Scientist: The surface this nanobody covers is on the abasic site processing protein from Lactonifactor, and takes in the N-terminus and several loops and strands. Both chains are numbered sequentially, without antibody numbering.

The target is: MCGRYYIDEDMVEEILKVVRYADRKLREWKGARDVYPNQAAPVVTGREEELCGEIFVWGFPGYQGKGVIFNARQESAYEKRMFRGSMEQRRCVIPVSSFYEWDRHKNKFTFTRDGDRVMYLAGCYNSFQGEERFVILTDEANACMKPVHDRMPLVLEREEIRDWVFSREKAAVIQKRKSLDLQRVSGYYQERLPLDVR

The starting nanobody is: QVQLQESGGGLVQPGGSLRLSCAASGTISDFYLAGWYRQAPGKERELVASIFYDDITNYAESVEGRFTISRDNVKNTLYLQMNSLKPEDTAMYYCRDNLYDSWGQGTQVTVSS

The two are predicted to dock like this:
Amino acid sequence: MCGRYYIDEDMVEEILKVVRYADRKLREWKGARDVYPNQAAPVVTGREEELCGEIFVWGFPGYQGKGVIFNARQESAYEKRMFRGSMEQRRCVIPVSSFYEWDRHKNKFTFTRDGDRVMYLAGCYNSFQGEERFVILTDEANACMKPVHDRMPLVLEREEIRDWVFSREKAAVIQKRKSLDLQRVSGYYQERLPLDVR
Amino acid sequence: QVQLQESGGGLVQPGGSLRLSCAASGTISDFYLAGWYRQAPGKERELVASIFYDDITNYAESVEGRFTISRDNVKNTLYLQMNSLKPEDTAMYYCRDNLYDSWGQGTQVTVSS
Repeated sequence: MCGRYYIDEDMVEEILKVVRYADRKLREWKGARDVYPNQAAPVVTGREEELCGEIFVWGFPGYQGKGVIFNARQESAYEKRMFRGSMEQRRCVIPVSSFYEWDRHKNKFTFTRDGDRVMYLAGCYNSFQGEERFVILTDEANACMKPVHDRMPLVLEREEIRDWVFSREKAAVIQKRKSLDLQRVSGYYQERLPLDVR
Repeated sequence: QVQLQESGGGLVQPGGSLRLSCAASGTISDFYLAGWYRQAPGKERELVASIFYDDITNYAESVEGRFTISRDNVKNTLYLQMNSLKPEDTAMYYCRDNLYDSWGQGTQVTVSS
């Protein structure tokens, strides 16, 4: 389950290599940061047969507007009322530099792809009261992820972005292939507990 | 920023029960990745109970069967029900939202005859 990811300072530059158009909010995006649920972030969408960079908010509203639902299991997303329309017609891609996951003991790990500055995560989006929002699809964990957690984001190759966004049939093929390899960065992320204040 | 405040601690006799609450304010938190930690005098802070997005929970061996972690997403509150309390459970108890790396200020639990 992906609940936080990182965008480095060069992300807009990298997105512009992939998309035909970028909206003003994306072009004005600045700085490296962690992205949390309910925050705005860059996405890649399809508009009139071209890839576009946009800024959407991470997470669908929960029941009665409480909380956010920020992931969807790719195996069942077409069956769930909340995600069905988005999976059929509103697929998107979430570019990230790395993402985080926690094990059962709450140790935090960072995941990247070897040799890539940007990973592309599969997602879908919908509009809620005029606000565009997205969720990240999850997949069964591969060997790299299993020691940490039993789920991982559905990761795309750069060459799969157009297929994911524009073709329901080809997106289904991507959903059934083997999960892509990841690189786990050291577990030295154990945060020190707050020191006693005297 | 997520701000967390614990409540529900106090003095209790061995065998008694307490229910700790952790309220989130500031930024909305649903406690999708959260836990309760405790620190006894002279010891390191330890995880005693944790809860994940899919409601899977884990417990330290020393509290399993006696403590129960839960959350209420409507109230944005994390709970720890502590039953059959022992003197060894005496500690300052902290909630943590691991997703935001946020800690509460702590609430004292003291178990003594």

Colleague: That surface mixes aromatic side chains with charged ones, many of them basic. All structures and binding effects here are computed estimates, untested by experiment. Each step changes the nanobody and is compared with the reference, the best design so far.

Scientist: What is the predicted effect of Asn98Thr, in CDR3?

Colleague: Negative. Asn98 rests against the target's Lys106, whereas the variant cannot be placed with confidence. Threonine branches close to the backbone and may fit this spot poorly. The starting design remains the reference.

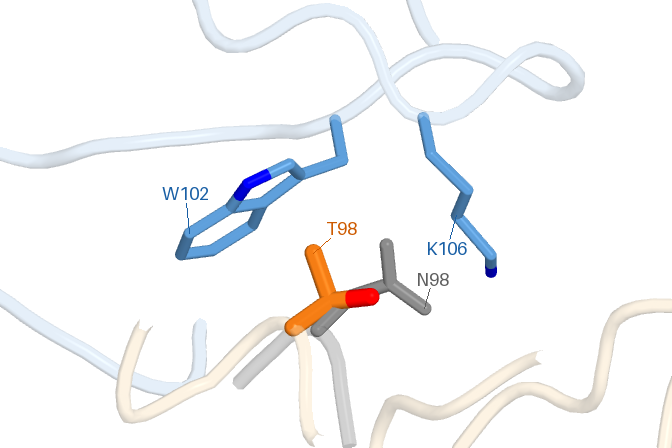
Asn98Thr near the target's Trp102 and Lys106, with the old side chain gray, the new one orange and target residues blue. Each close-up shows one of several predicted models, with close polar atoms joined by dashes; only those that persist from model to model count as bonds in the text.

Scientist: Leu33His, in CDR1, binds about as well as the reference. True or false?

Colleague: False; it is predicted to bind worse, so leucine stays. Leu33 lies against the target's Trp102 and Lys106, and the variant has no reliable pose. Polar histidine is probably a poorer partner for tryptophan's ring and lysine's hydrocarbon stem.

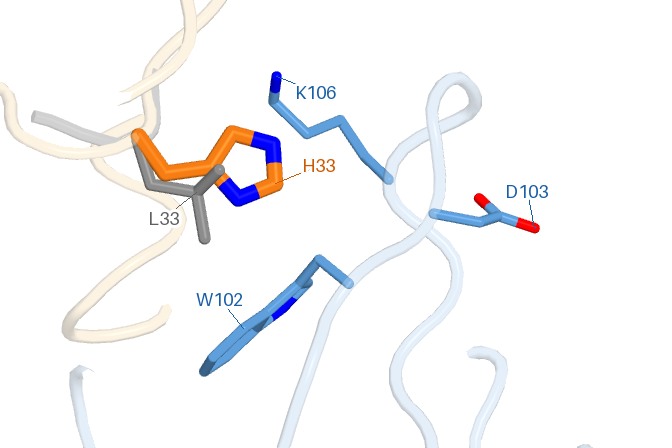
Leu33His overlaid on the reference pose, near the target's Trp102, Asp103 and Lys106.

Scientist: Is Asn98Arg with Tyr100Ser a favourable change?

Colleague: No, the prediction is unfavourable, and both are dropped. Asn98 meets the target's Lys106 and Tyr100 meets its Tyr36, but the variant's placement is uncertain. Arginine may repel the lysine, or serine may be too short for Tyr36.

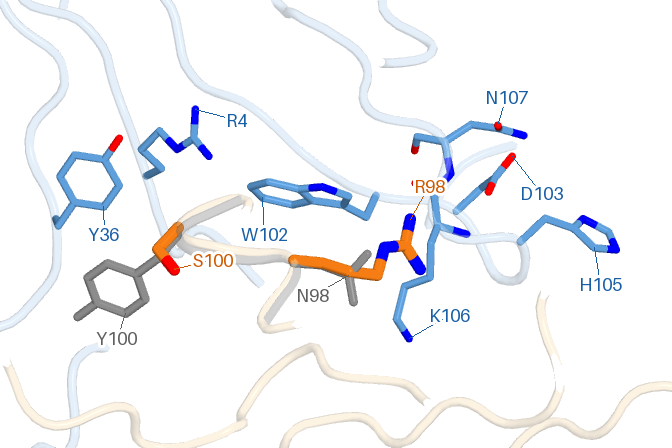
Asn98Arg and Tyr100Ser overlaid on the reference pose, with target residues including Tyr36, Trp102 and Lys106.

Scientist: Is binding preserved with Ile28Asn, in CDR1?

Colleague: Preserved and improved in the model, so this becomes the reference. Ile28 has no consistent contact, while asparagine grazes the target's Asn38, and the nanobody's Val74 gains contact with target Lys66. A polar residue may suit this edge, though such small changes hardly explain the gain.

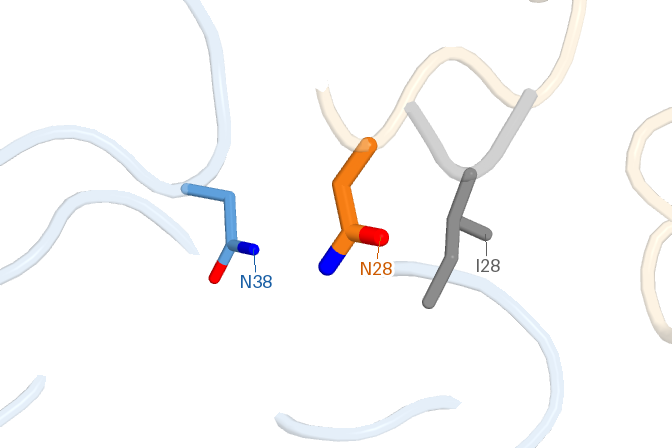
Ile28Asn beside the target's Asn38.

Scientist: What does Leu99Lys do to binding?

Colleague: The predicted effect is strongly negative, and leucine is kept. Leu99, in CDR3, nestles among the target's Gly3, Pro37 and Trp102. With lysine, no dependable pose emerges. Putting a charge into that nonpolar pocket, close to target Arg4, is probably costly.

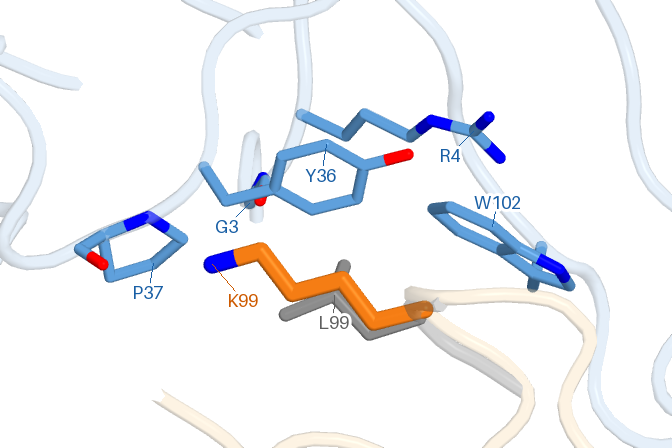
Leu99Lys overlaid on the reference pose, among the target's Gly3, Arg4, Tyr36, Pro37 and Trp102.

Scientist: Suppose I claim that Phe52Glu, in CDR2, binds about like the reference.

Colleague: False; it is expected to bind better and becomes the reference. Phenylalanine leans on the target's Asp103 and Arg104, whereas glutamate forms a salt bridge with Lys106. That charge pairing seems to outweigh the losses nearby: the nanobody's Ile51 gives up its backbone hydrogen bond to Lys106, and its Tyr53 loses a hydrogen bond to target Met1 and contact with Gly3.

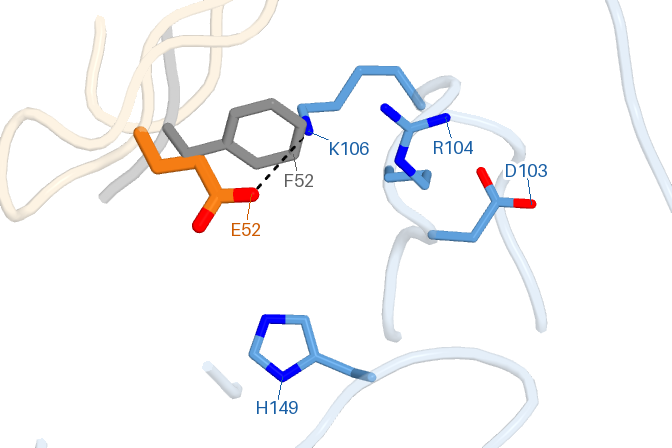
Phe52Glu with the target's Asp103, Arg104, Lys106 and His149.

Scientist: Would Tyr32Leu with Tyr100Arg be favourable?

Colleague: It is predicted to be neutral, so the reference stands. In CDR1, Tyr32 hydrogen-bonds to the backbone of target Val68 and packs against Phe70. Leucine loses the bond but touches Pro37, Val68 and Phe70. Arg100 keeps tyrosine's contact with target Tyr36. The pose also shifts, with the nanobody's Leu99 trading Pro37 for Tyr36, so gains and losses may cancel.

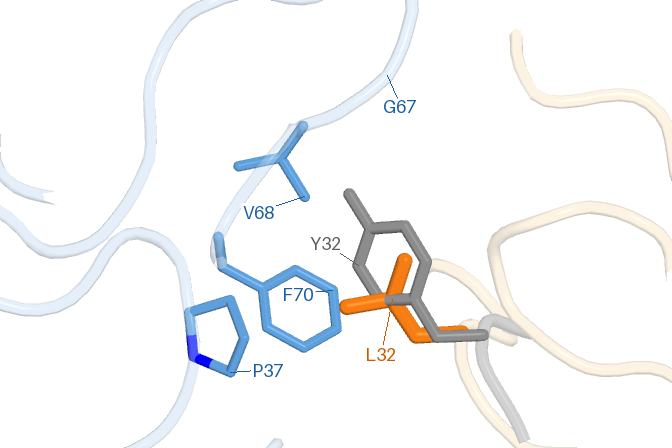
Tyr32Leu near the target's Pro37, Gly67, Val68 and Phe70.

Scientist: Does binding hold up with Tyr32Leu, Tyr53Lys and Leu99Asn together?

Colleague: No, predicted binding falls sharply, and none is kept. Leu32 retains only the target's Phe70. In CDR2, Tyr53 packs against target Met1 and Phe70, but lysine finds no lasting partner. Asn99 keeps the backbone bond to Arg4 and adds a hydrogen bond to Gly3, yet loses Pro37 and Trp102. The combined loss of nonpolar packing is a likely cause.

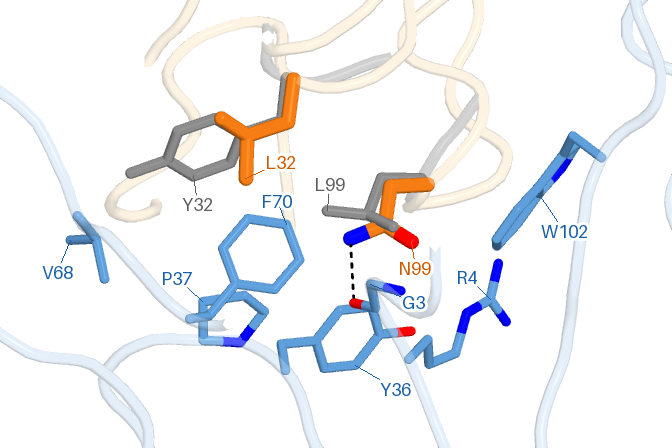
Leu99Asn and Tyr32Leu, with target residues including Gly3, Pro37, Val68, Phe70 and Trp102.

Scientist: What is the effect of Asp101Trp, in CDR3?

Colleague: Strongly negative in the prediction, so aspartate stays. Asp101 forms salt bridges with the target's Arg4 and Lys108. Bulky, neutral tryptophan cannot make them, which may be why the model finds no convincing pose.

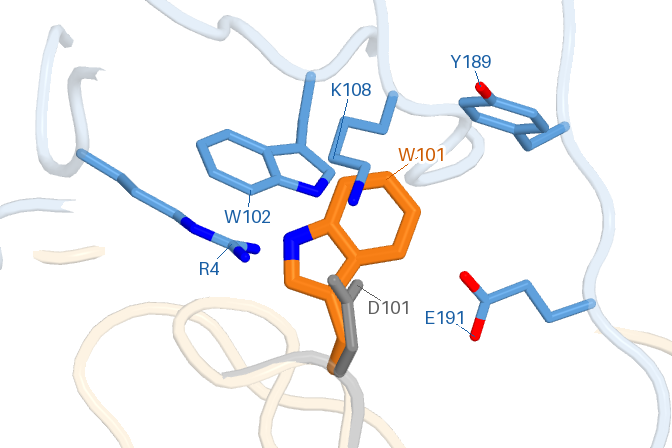
Asp101Trp overlaid on the reference pose, with target residues including Arg4, Lys108 and Glu191.

Scientist: True or false: Tyr32Phe and the reference bind about equally?

Colleague: False; modelled binding is worse, and tyrosine stays. Phenylalanine contacts the target's Pro37, Val68 and Phe70, but lacks the hydroxyl to bond with Val68's backbone. That bond seems useful. Leucine lacks it too, but its neutral result comes with Arg100 and a shifted pose, which may compensate.

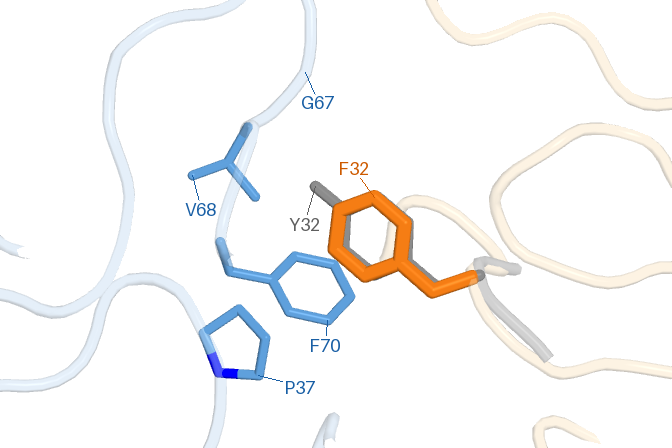
Tyr32Phe near the target's Pro37, Gly67, Val68 and Phe70.

Scientist: Is Leu99Met favourable?

Colleague: No, it is computed to be unfavourable and is dropped. Methionine keeps the target's Gly3 and Pro37 and reaches Tyr36, but loses Trp102 and the backbone hydrogen bond to Arg4. The pocket appears to select for shape as well as hydrophobicity.

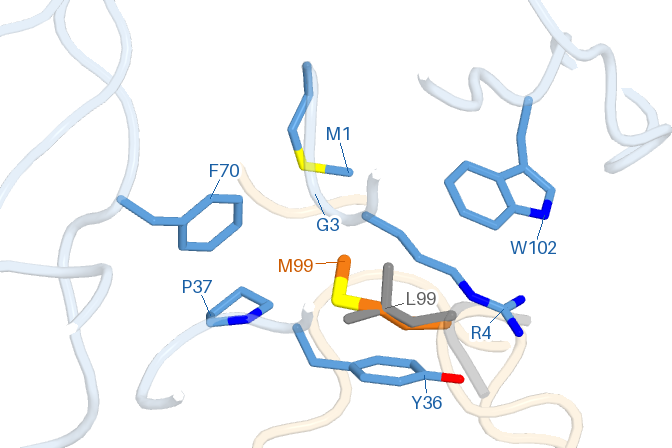
Leu99Met, with target residues including Gly3, Arg4, Tyr36, Pro37 and Trp102.

Scientist: Is binding preserved with Tyr53Leu, Leu99Ile and Asp101Gly?

Colleague: No, it is predicted to be greatly reduced, and the reference is unchanged. The original residues engage the target's Met1 and Phe70, the Trp102 pocket, and Arg4 and Lys108, respectively. The variant has no trustworthy pose. Glycine cannot form salt bridges, but the other substitutions may also contribute.

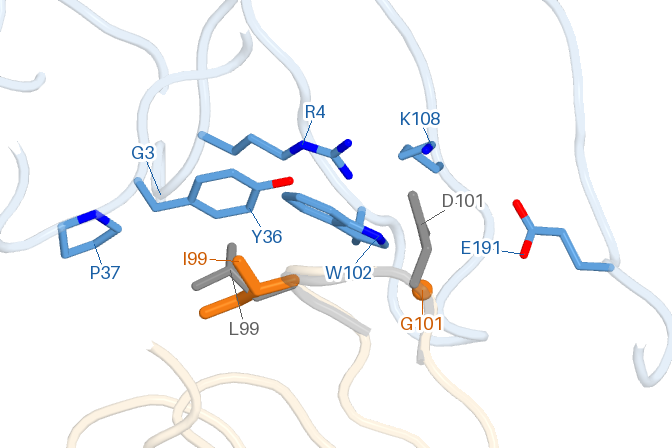
Leu99Ile and Asp101Gly overlaid on the reference pose, with target residues including Arg4, Pro37, Trp102 and Lys108.

Scientist: What is the effect of Asn98Phe with Asp101Glu?

Colleague: Positive, as modelled, and both enter the reference. Phe98 keeps asparagine's contact with target Lys106 and adds Trp102. Glu101 preserves the salt bridges to Arg4 and Lys108 and also packs along Lys108. Elsewhere, the nanobody's Tyr32 takes over contact with Pro37 from Leu99, and its Leu47 leaves target His105. The aromatic ring, the longer acid or both could be responsible.

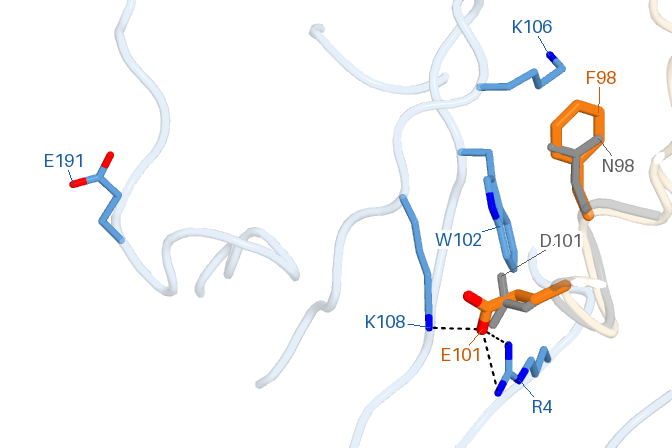
Asp101Glu and Asn98Phe with the target's Arg4, Trp102, Lys106, Lys108 and Glu191.

Scientist: Say Asp30Thr, Phe31Leu and Tyr100Arg together bind about like the reference. Is that true?

Colleague: False; predicted binding is better, and all are carried forward. In CDR1, Thr30 settles against target Gly67, which aspartate only brushes, while neither residue at 31 makes a stable contact. Arg100 still packs against Tyr36, as arginine's flat, charged end can against a ring. The nanobody also gains hydrogen bonds from Asn28 to Pro37's backbone and from Glu52 to His149, and Leu47 regains His105. The fit seems closer overall, but no single substitution can take the credit.

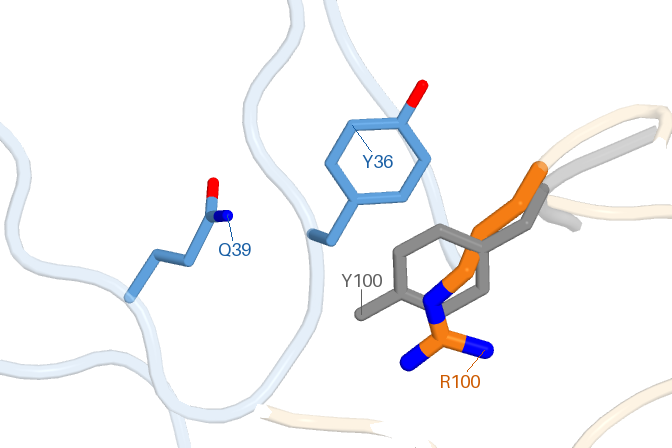
Tyr100Arg beside the target's Tyr36 and Gln39.

Scientist: Is Tyr53Arg with Phe98Tyr a favourable pair?

Colleague: No, the prediction is very unfavourable, and neither is kept. Tyr53 rests on the target's Met1 and Phe70, and Phe98 on its Trp102 and Lys106. The variant's position is unresolved. Both substitutions add polarity at packing sites, so either could be at fault.

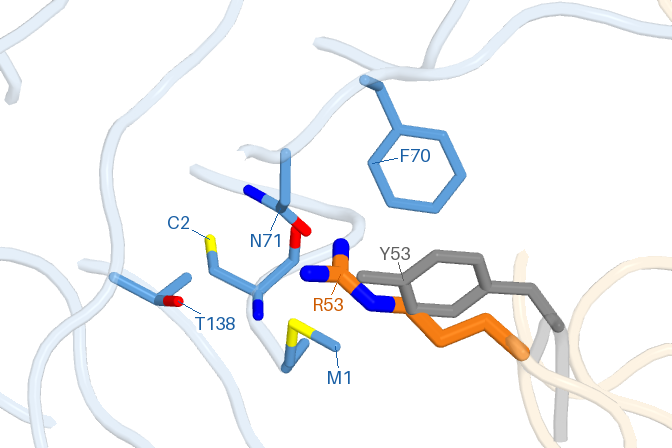
Tyr53Arg overlaid on the reference pose, with target residues including Met1, Phe70 and Asn71.

Scientist: Is binding preserved with Tyr53Arg alone?

Colleague: No, it is expected to drop steeply, again without a reliable pose, so the reference holds. Arginine probably cannot replace the ring's fit against the target's Met1 and Phe70. It is enough to account for the previous result, leaving the effect of Phe98Tyr unknown.

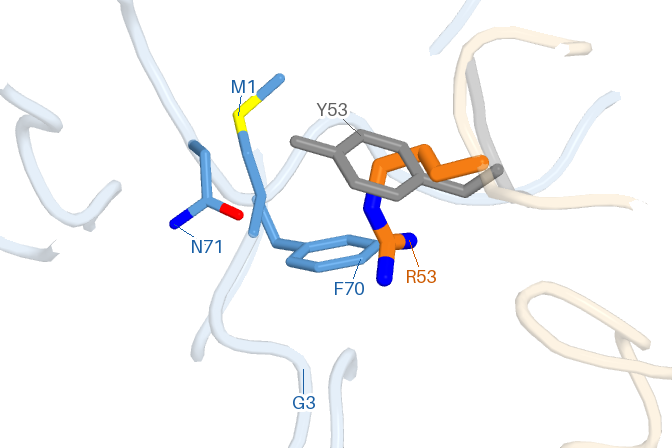
Tyr53Arg overlaid on the reference pose, near the target's Met1, Gly3, Phe70 and Asn71.

Scientist: Which design is best overall?

Colleague: The one carrying Ile28Asn, Asp30Thr, Phe31Leu, Phe52Glu, Asn98Phe, Tyr100Arg and Asp101Glu. It is predicted to bind far better than the start, with a confidently modelled interface.

Its sequence is: QVQLQESGGGLVQPGGSLRLSCAASGTNSTLYLAGWYRQAPGKERELVASIEYDDITNYAESVEGRFTISRDNVKNTLYLQMNSLKPEDTAMYYCRDFLRESWGQGTQVTVSS

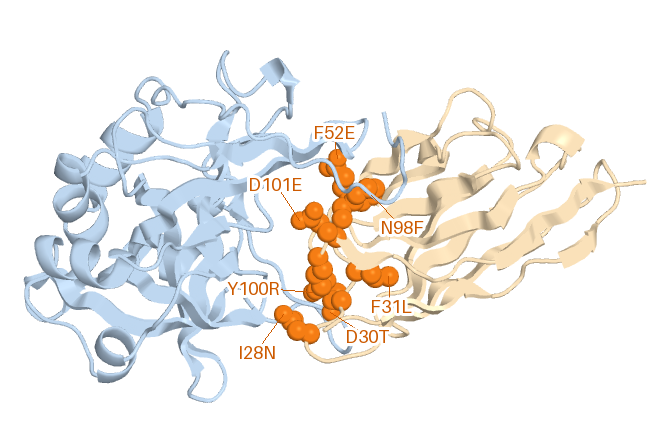
The whole final complex, with the target pale blue, the nanobody pale orange and side chains that differ from the start as orange spheres.

Scientist: So what does this target want from a binder?

Colleague: The predictions favour acids facing its basic residues: glutamate at nanobody position 52 for Lys106, and aspartate or glutamate at 101 for Arg4 and Lys108. Around the target's Trp102 they favour nonpolar packing from Leu33 and Leu99, probably joined by Phe98. Its Phe70 suits the nanobody's Tyr53 and Tyr32, the latter also bonding to Val68's backbone. At the edge, asparagine is favoured at 28, and Thr30 and Arg100 are compatible with a good fit.

They argue against positive charge at 53 or 99, histidine at 33, threonine at 98, and losing the acid at 101. Even conservative substitutions, such as phenylalanine at 32 or methionine at 99, are predicted to weaken binding.